The starting design is a 63-residue minibinder that rests its second and third helices against type III pantothenate kinase, a bacterial enzyme of coenzyme A synthesis. Every structure and outcome here is a prediction from a model of the two proteins together, not a measurement.

Target sequence: MILAVDIGNTYIVVGCIRDDEIIFVERLHTDTKKSELEYAISIKTVLEIYGVDRRELDGGILSSAVPPLTGVMRRAAAKVTGREPLVVGPGVKTGLDIRIDNPAQLGSDLVVGAVAAIEEYPCPLVVVDLGTATTFTVVNEKKQVMGGMIMPGVGVALDAMISRTSQLPKISLDPPKKFIGSNTIDCMKSGVLYGNAACVDGMIGRIEEELGQKVSVIATGGMAKYIAPYCRRELRMDDALLLKGLKLIYRRNQ

Starting binder: MRKETAEELAARFFRKWQERGLTDDDQDGNADFYLEAANAFRRQHPDGNQAEFFRLINELKDQ

Here is the predicted structure of the unmutated complex.
């Protein structure tokens, strides 16, 4: 059994994997001010909640999009498991064929997502990660990572709009009453929900034109379930995609 | 199984919304609900107006 940790800018995703089974998926808020011990206590508590005996953990793996926390979390995981975790990065075998100008610039979260997607879904494919940023990772029919797109995430874009204008209030992501909003709140809700959905649909359409093929579309990230209902396409939702990728990478490095 | 009209499907999903005890405040539950409704609508009405379908559900919630 292994401990898997994905350190994101908003959430840290924690899970355990026994054989091919994900035992649990939990989220902690990302806090760059927390100590190694505080994170170790959090991980230990999550394991206890799910009835996982930490002595059954054979190792761990982590990926990080937050450099200040990589070392902190590495030591926290080592404290809990008694073993140094594998950290996704240079020198780790991923099995990916990366065809961008500088493969080392591909973020570890995008690498991990691509590994999982290629294993489970037909290529060509696109991974759409609706997280802090919205990212598209494009994989061709030869299972090669061709690159992608990065844009502001749903929450980041909304927060920027509210902070940069004097007349727009904070909103929740409840759906508008109808598409053409008739008040400020519904106009904003429609623009955020349908606007981001239209962007996802449109970007996939442009990718398919360039590849000359239809693609499988795998959606992940904390905002995916809020945007996917408004897409014209049915997206393949996979909230565990990154944990599946971490499992595969761990195995390839044993 | 025959294809439901948008109105019939909206009424069926409104009943599911009520049976689940959802309220407008439950963002997480509503996201799951609208995703399920959207998938059902896309499968029966691939060229249909999904925004109008959601409007029909929301109209029932306001009655």

The binder's helix 2 runs along the target from K225 to M237, across a short helix and the loop after it. Helix 3 also meets that short helix and extends to the target's Y194 and its loop from P175 to F179. Each variant is made from the parent, the best design so far, and compared with it.

## D32Q and R42D

Problem: The binder's D32 forms a salt bridge with target K225, while its R42 hydrogen-bonds to the target backbone at A228, P229 and C231 through R233. What happens with D32Q and R42D?

Solution: Predicted binding is far weaker, and the model cannot place the binder with confidence. Glutamine gives up the charge pairing, and aspartate cannot donate hydrogen bonds to backbone carbonyls. Either loss could be responsible.

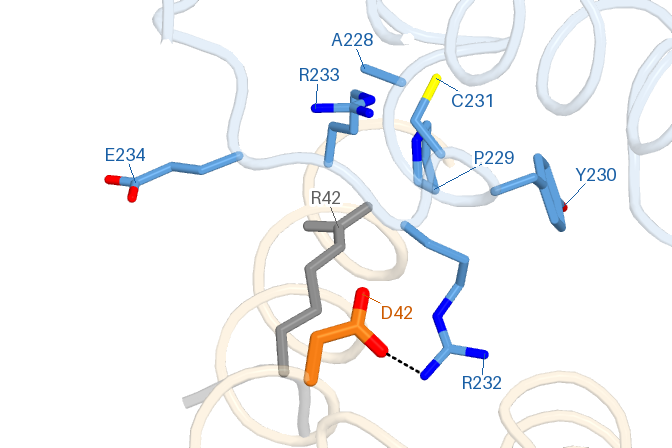
R42D beside target A228 to E234, with the old side chain in gray, the new in orange and target residues in blue. Throughout, dashed lines are the polar contacts of just the one model drawn; the text follows the consensus of the predictions, so the two can differ.

## Q50K, R55A and E59D

Problem: Binder Q50 hydrogen-bonds to the backbone of target P229, R55 lies against target K178, and E59 has no lasting partner. How do Q50K, R55A and E59D fare?

Solution: Predicted binding is essentially unchanged, and the parent stays. K50 reaches the backbone of C231 as well as P229, but A55 and D59 only graze target K177, and binder N58 loses its bond to target P176. Gains and losses may cancel.

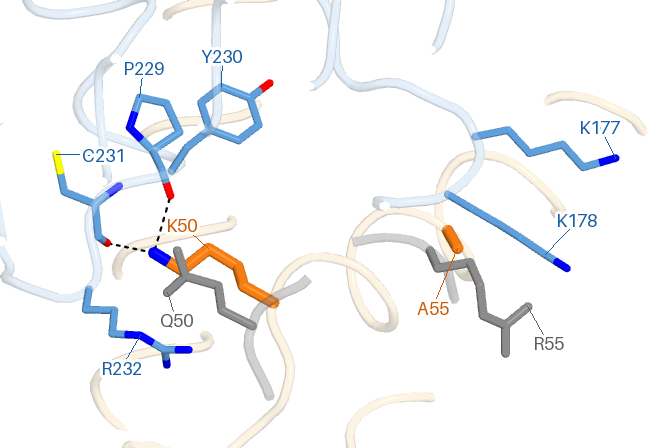
Q50K and R55A with target K177, K178 and P229 to R232.

## Q27F, D32E and A51K

Problem: Binder Q27 brushes target S172, L173 and Y226, D32 pairs with K225, and A51 sits against target F179 and Y194. What do Q27F, D32E and A51K do?

Solution: The calculation strongly disfavors this variant and finds no reliable arrangement for the complex. A long, charged lysine may be a poor match for the aromatic rings by position 51, but its effect cannot be separated from the others.

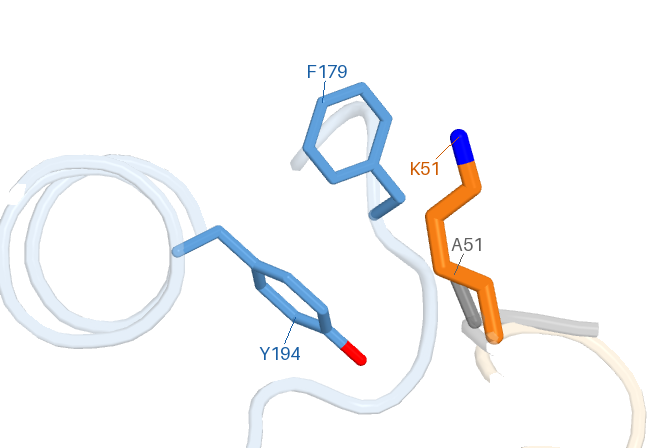
A51K next to target F179 and Y194.

## R42H and G48Q

Problem: Binder R42 bonds to the target backbone, and G48, in a binder loop, lightly touches target R232. Is the binder more or less likely to bind with R42H and G48Q?

Solution: Less likely, by the model. H42 merely skims R232 and E234, and Q48 makes no consistent contact, although binder N49 and Q50 gain packing on R232 and Y230, respectively. Histidine is probably too short to replace arginine's hydrogen bonds.

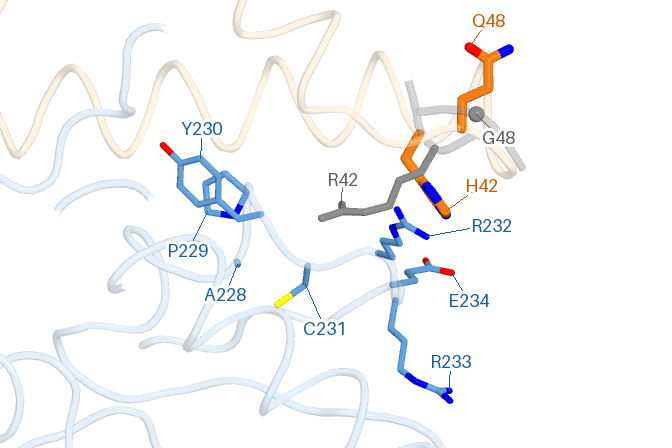
R42H and G48Q near target A228 to E234.

## R42K, F54N and D62E

Problem: Alongside R42, binder F54 packs against target P229 and Y230, and D62 forms a salt bridge with target K177. What follows from R42K, F54N and D62E?

Solution: Predicted binding is weaker. E62 keeps the bridge, but K42 bonds only to A228, C231 and R233, N54 trades its packing for a hydrogen bond to target Y194, and Q50 loses its bond to P229. Lysine seems an incomplete substitute for arginine's broad guanidinium group, though losing the ring at 54 may matter as much.

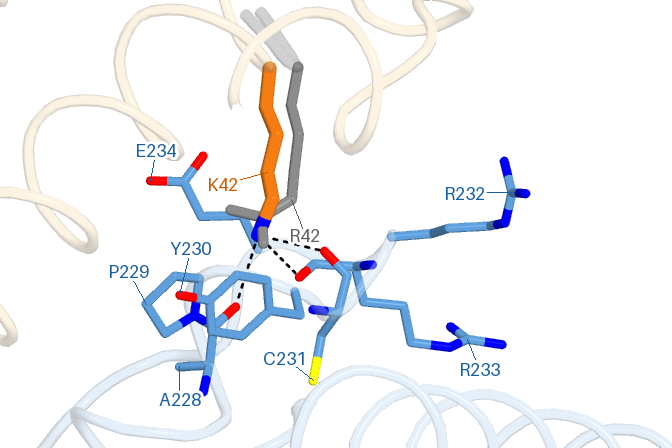
R42K facing target A228 to E234.

## Q27P and N39D

Problem: Binder Q27 sits lightly at the interface's edge, and N39 rests against target E234. How does the model respond to Q27P and N39D?

Solution: The variant is less likely to bind. P27 retains just a faint contact with Y226, and D39 puts a negative charge close to E234. Repulsion between the acids is a plausible cause, although proline may contribute.

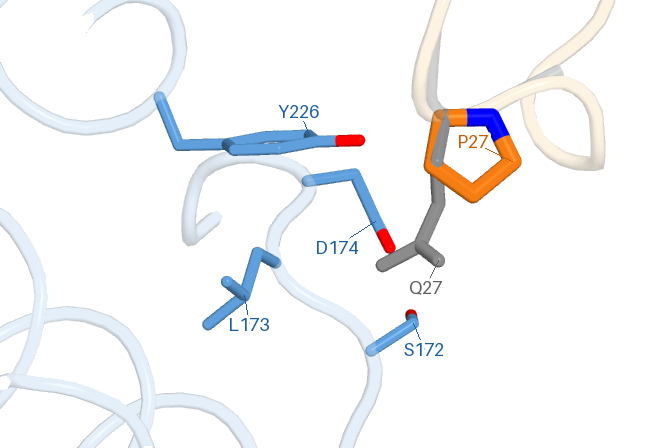
Q27P with target S172, L173, D174 and Y226.

## L35Q and N58L

Problem: Binder L35 packs against target A228, P229 and M237, and N58 hydrogen-bonds to the backbone of P176. What comes of L35Q and N58L?

Solution: The calculation rates the variant about level with the parent, which is retained. Q35 has only glancing contact with leucine's former partners, while L58 settles against target P175 and K177. Nonpolar packing gained at one position may offset what is lost at the other.

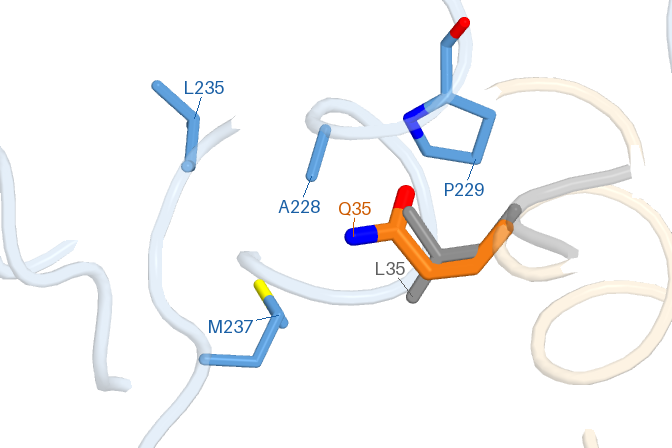
L35Q beside target A228, P229, L235 and M237.

## R43I and A51G

Problem: Binder R43 forms a salt bridge with target E234, and A51 touches F179 and Y194. Where do R43I and A51G leave the design?

Solution: It is much less likely to bind, by the model. I43 has no stable contact, and G51 scarcely reaches Y194. In addition, L35 loses M237 and R42 loses its bond to P229. Removing both a charge pair and a small nonpolar contact may loosen the wider interface.

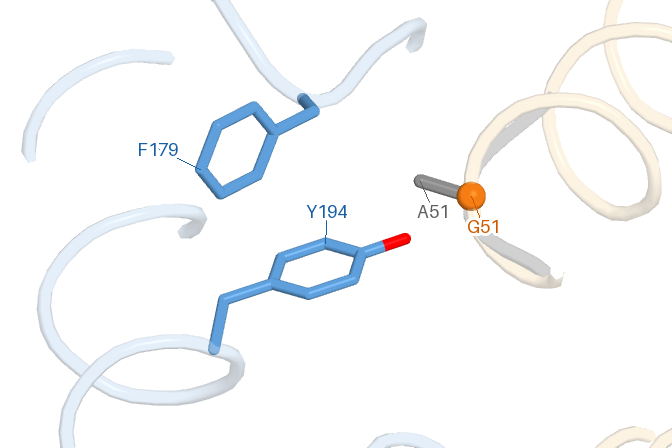
A51G near target F179 and Y194.

## R43L, A51M and D62N

Problem: Binder R43 and D62 pair with target E234 and K177, respectively, and A51 meets the aromatic rings. What is the effect of R43L, A51M and D62N?

Solution: The variant is disfavored by the calculation. M51 still packs against F179 and Y194, but neither L43 nor N62 holds on to the target. The missing salt bridges are the likeliest explanation.

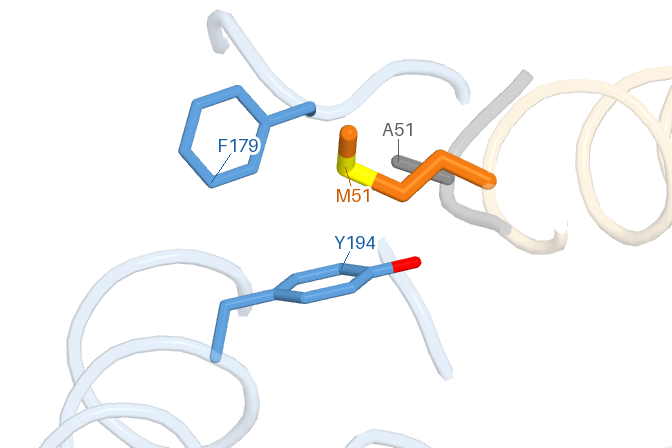
A51M against target F179 and Y194.

## L35I, R43N and Q50M

Problem: Binder L35 covers A228, P229 and M237, R43 pairs with E234, and Q50 bonds to P229. What about L35I, R43N and Q50M?

Solution: Predicted binding is much weaker. I35 packs against K225 and P229 but leaves A228 and M237, N43 finds no partner, and M50 cannot donate the hydrogen bond. Every variant lacking R43 has done worse, which suggests its bridge matters, though it never changes alone.

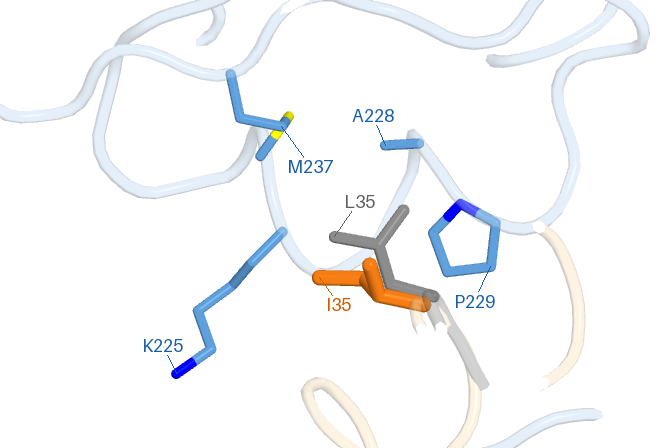
L35I with target K225, A228, P229 and M237.

## A51P and N58L

Problem: Binder A51 lies against F179 and Y194, and N58 bonds to the backbone of P176. How does A51P with N58L compare?

Solution: The calculation favors this variant, and it becomes the parent. P51 keeps the aromatic contacts, and L58 packs against P175. Proline is often tolerated at the start of a helix, and its compact ring may suit the aromatic faces. N58L also appeared in the level variant with L35Q, but neither mutation is tested alone.

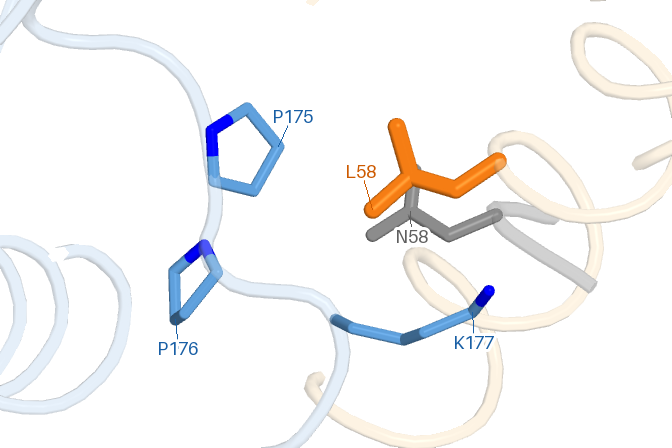
N58L beside target P175, P176 and K177.

## A31F and A38K

Problem: In the new parent, binder A31 fits against target K225 and Y226, and A38 against P229. What do A31F and A38K bring?

Solution: Predicted binding is weaker. F31 adds contact with L173, and K38 bonds to the backbone of A228, C231 and R233. However, D32 loses its salt bridge, L35 loses M237, and R42 loses its bond to A228 and lies near the like-charged target R232. The larger side chains appear to displace their neighbors, with K38 competing for backbone that R42 uses.

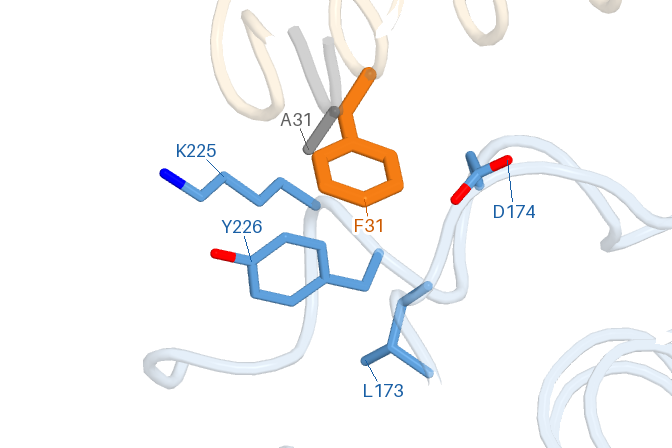
A31F with target L173, D174, K225 and Y226.

## E19A, Q50K and E59D

Problem: Binder E19, in helix 1, and E59 have no regular contact with the target, while Q50 bonds to P229. What happens with E19A, Q50K and E59D?

Solution: Predicted binding is stronger, and this variant is the next parent. K50 bonds to the backbone of P229 and C231 and packs against Y230, D59 forms a salt bridge with K177, and A19 stays off the interface. Lysine's charge likely suits the carbonyls at the end of the target helix. Q50K and E59D brought no gain earlier alongside R55A, so their value may depend on the surrounding residues.

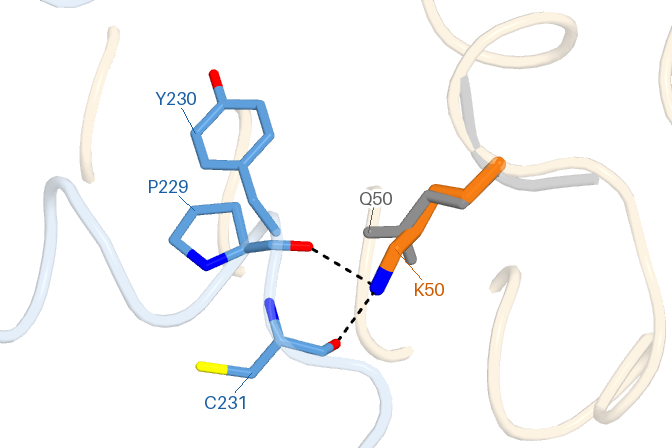
Q50K near target P229, Y230 and C231.

## L35Y and K50S

Problem: Binder L35 now packs against K225, A228, P229 and M237, and K50 engages P229, Y230 and C231. How do L35Y and K50S fare?

Solution: By the model, the variant is less likely to bind. Y35 keeps A228 and M237 and bonds to the backbone of target L235, but gives up K225 and P229, while F54 picks up contact with P229. S50 no longer engages the target, probably because serine is too short.

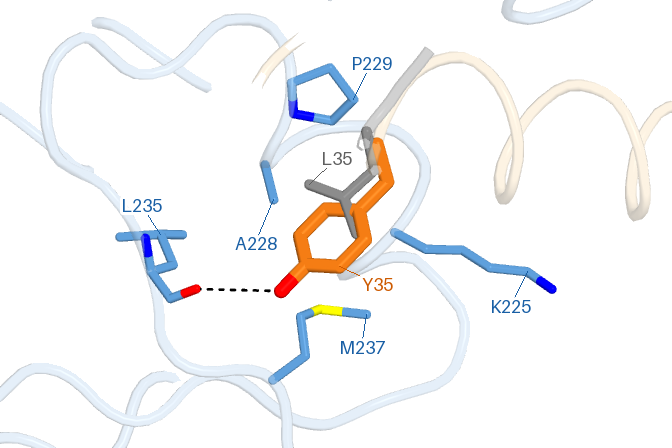
L35Y with target K225, A228, P229, L235 and M237.

## A38S and L58F

Problem: Binder A38 rests on P229, and L58 lies against P175 and K177. What results from A38S and L58F?

Solution: The calculation disfavors the pair. S38 adds a hydrogen bond to the backbone of P229, but R42 loses its bonds there and at A228. F58 keeps K177 but leaves P175, and D32 no longer packs against K225. Like lysine before it, serine at 38 may interfere with R42.

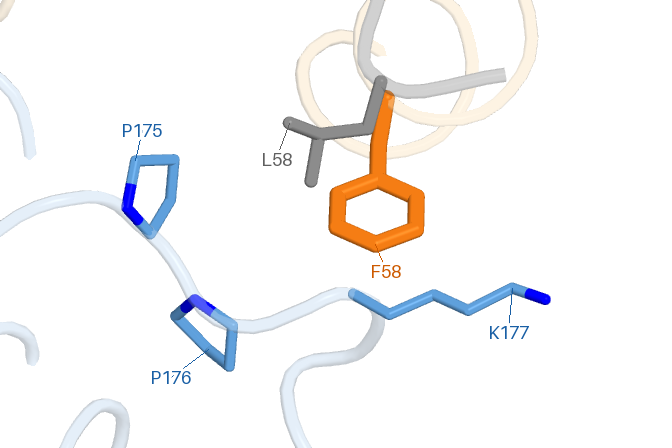
L58F beside target P175, P176 and K177.

## The resulting design

The best design carries E19A, Q50K, A51P, N58L and E59D. Its modeled interface is confident, and its predicted binding is far stronger than the starting design's.

Final binder: MRKETAEELAARFFRKWQARGLTDDDQDGNADFYLEAANAFRRQHPDGNKPEFFRLILDLKDQ

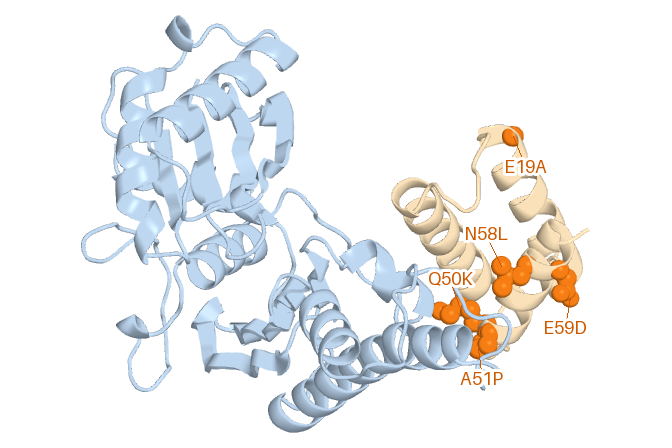
The final complex, with the target in pale blue, the binder in pale orange and side chains that differ from the start as orange spheres.

## What the target wants

The predictions favor long, positively charged hydrogen-bond donors, binder R42 and K50, aimed at the target backbone from A228 to R233. They also favor complementary charges: binder D28 and D32 at target K225, R43 at E234, and D59 and D62 at K177.

Among these, the favored design packs nonpolar side chains: L35 over target A228, P229 and M237, Y34 and F54 around P175, P229 and Y230, a compact P51 against F179 and Y194, and L58 on P175. Small alanines at 31 and 38 seem to leave their neighbors room.

The calculations argue against replacing R42, removing salt bridges, placing an acid beside target E234, or adding contacts that displace existing ones. Because the mutations always came in groups, each single-position preference remains an inference.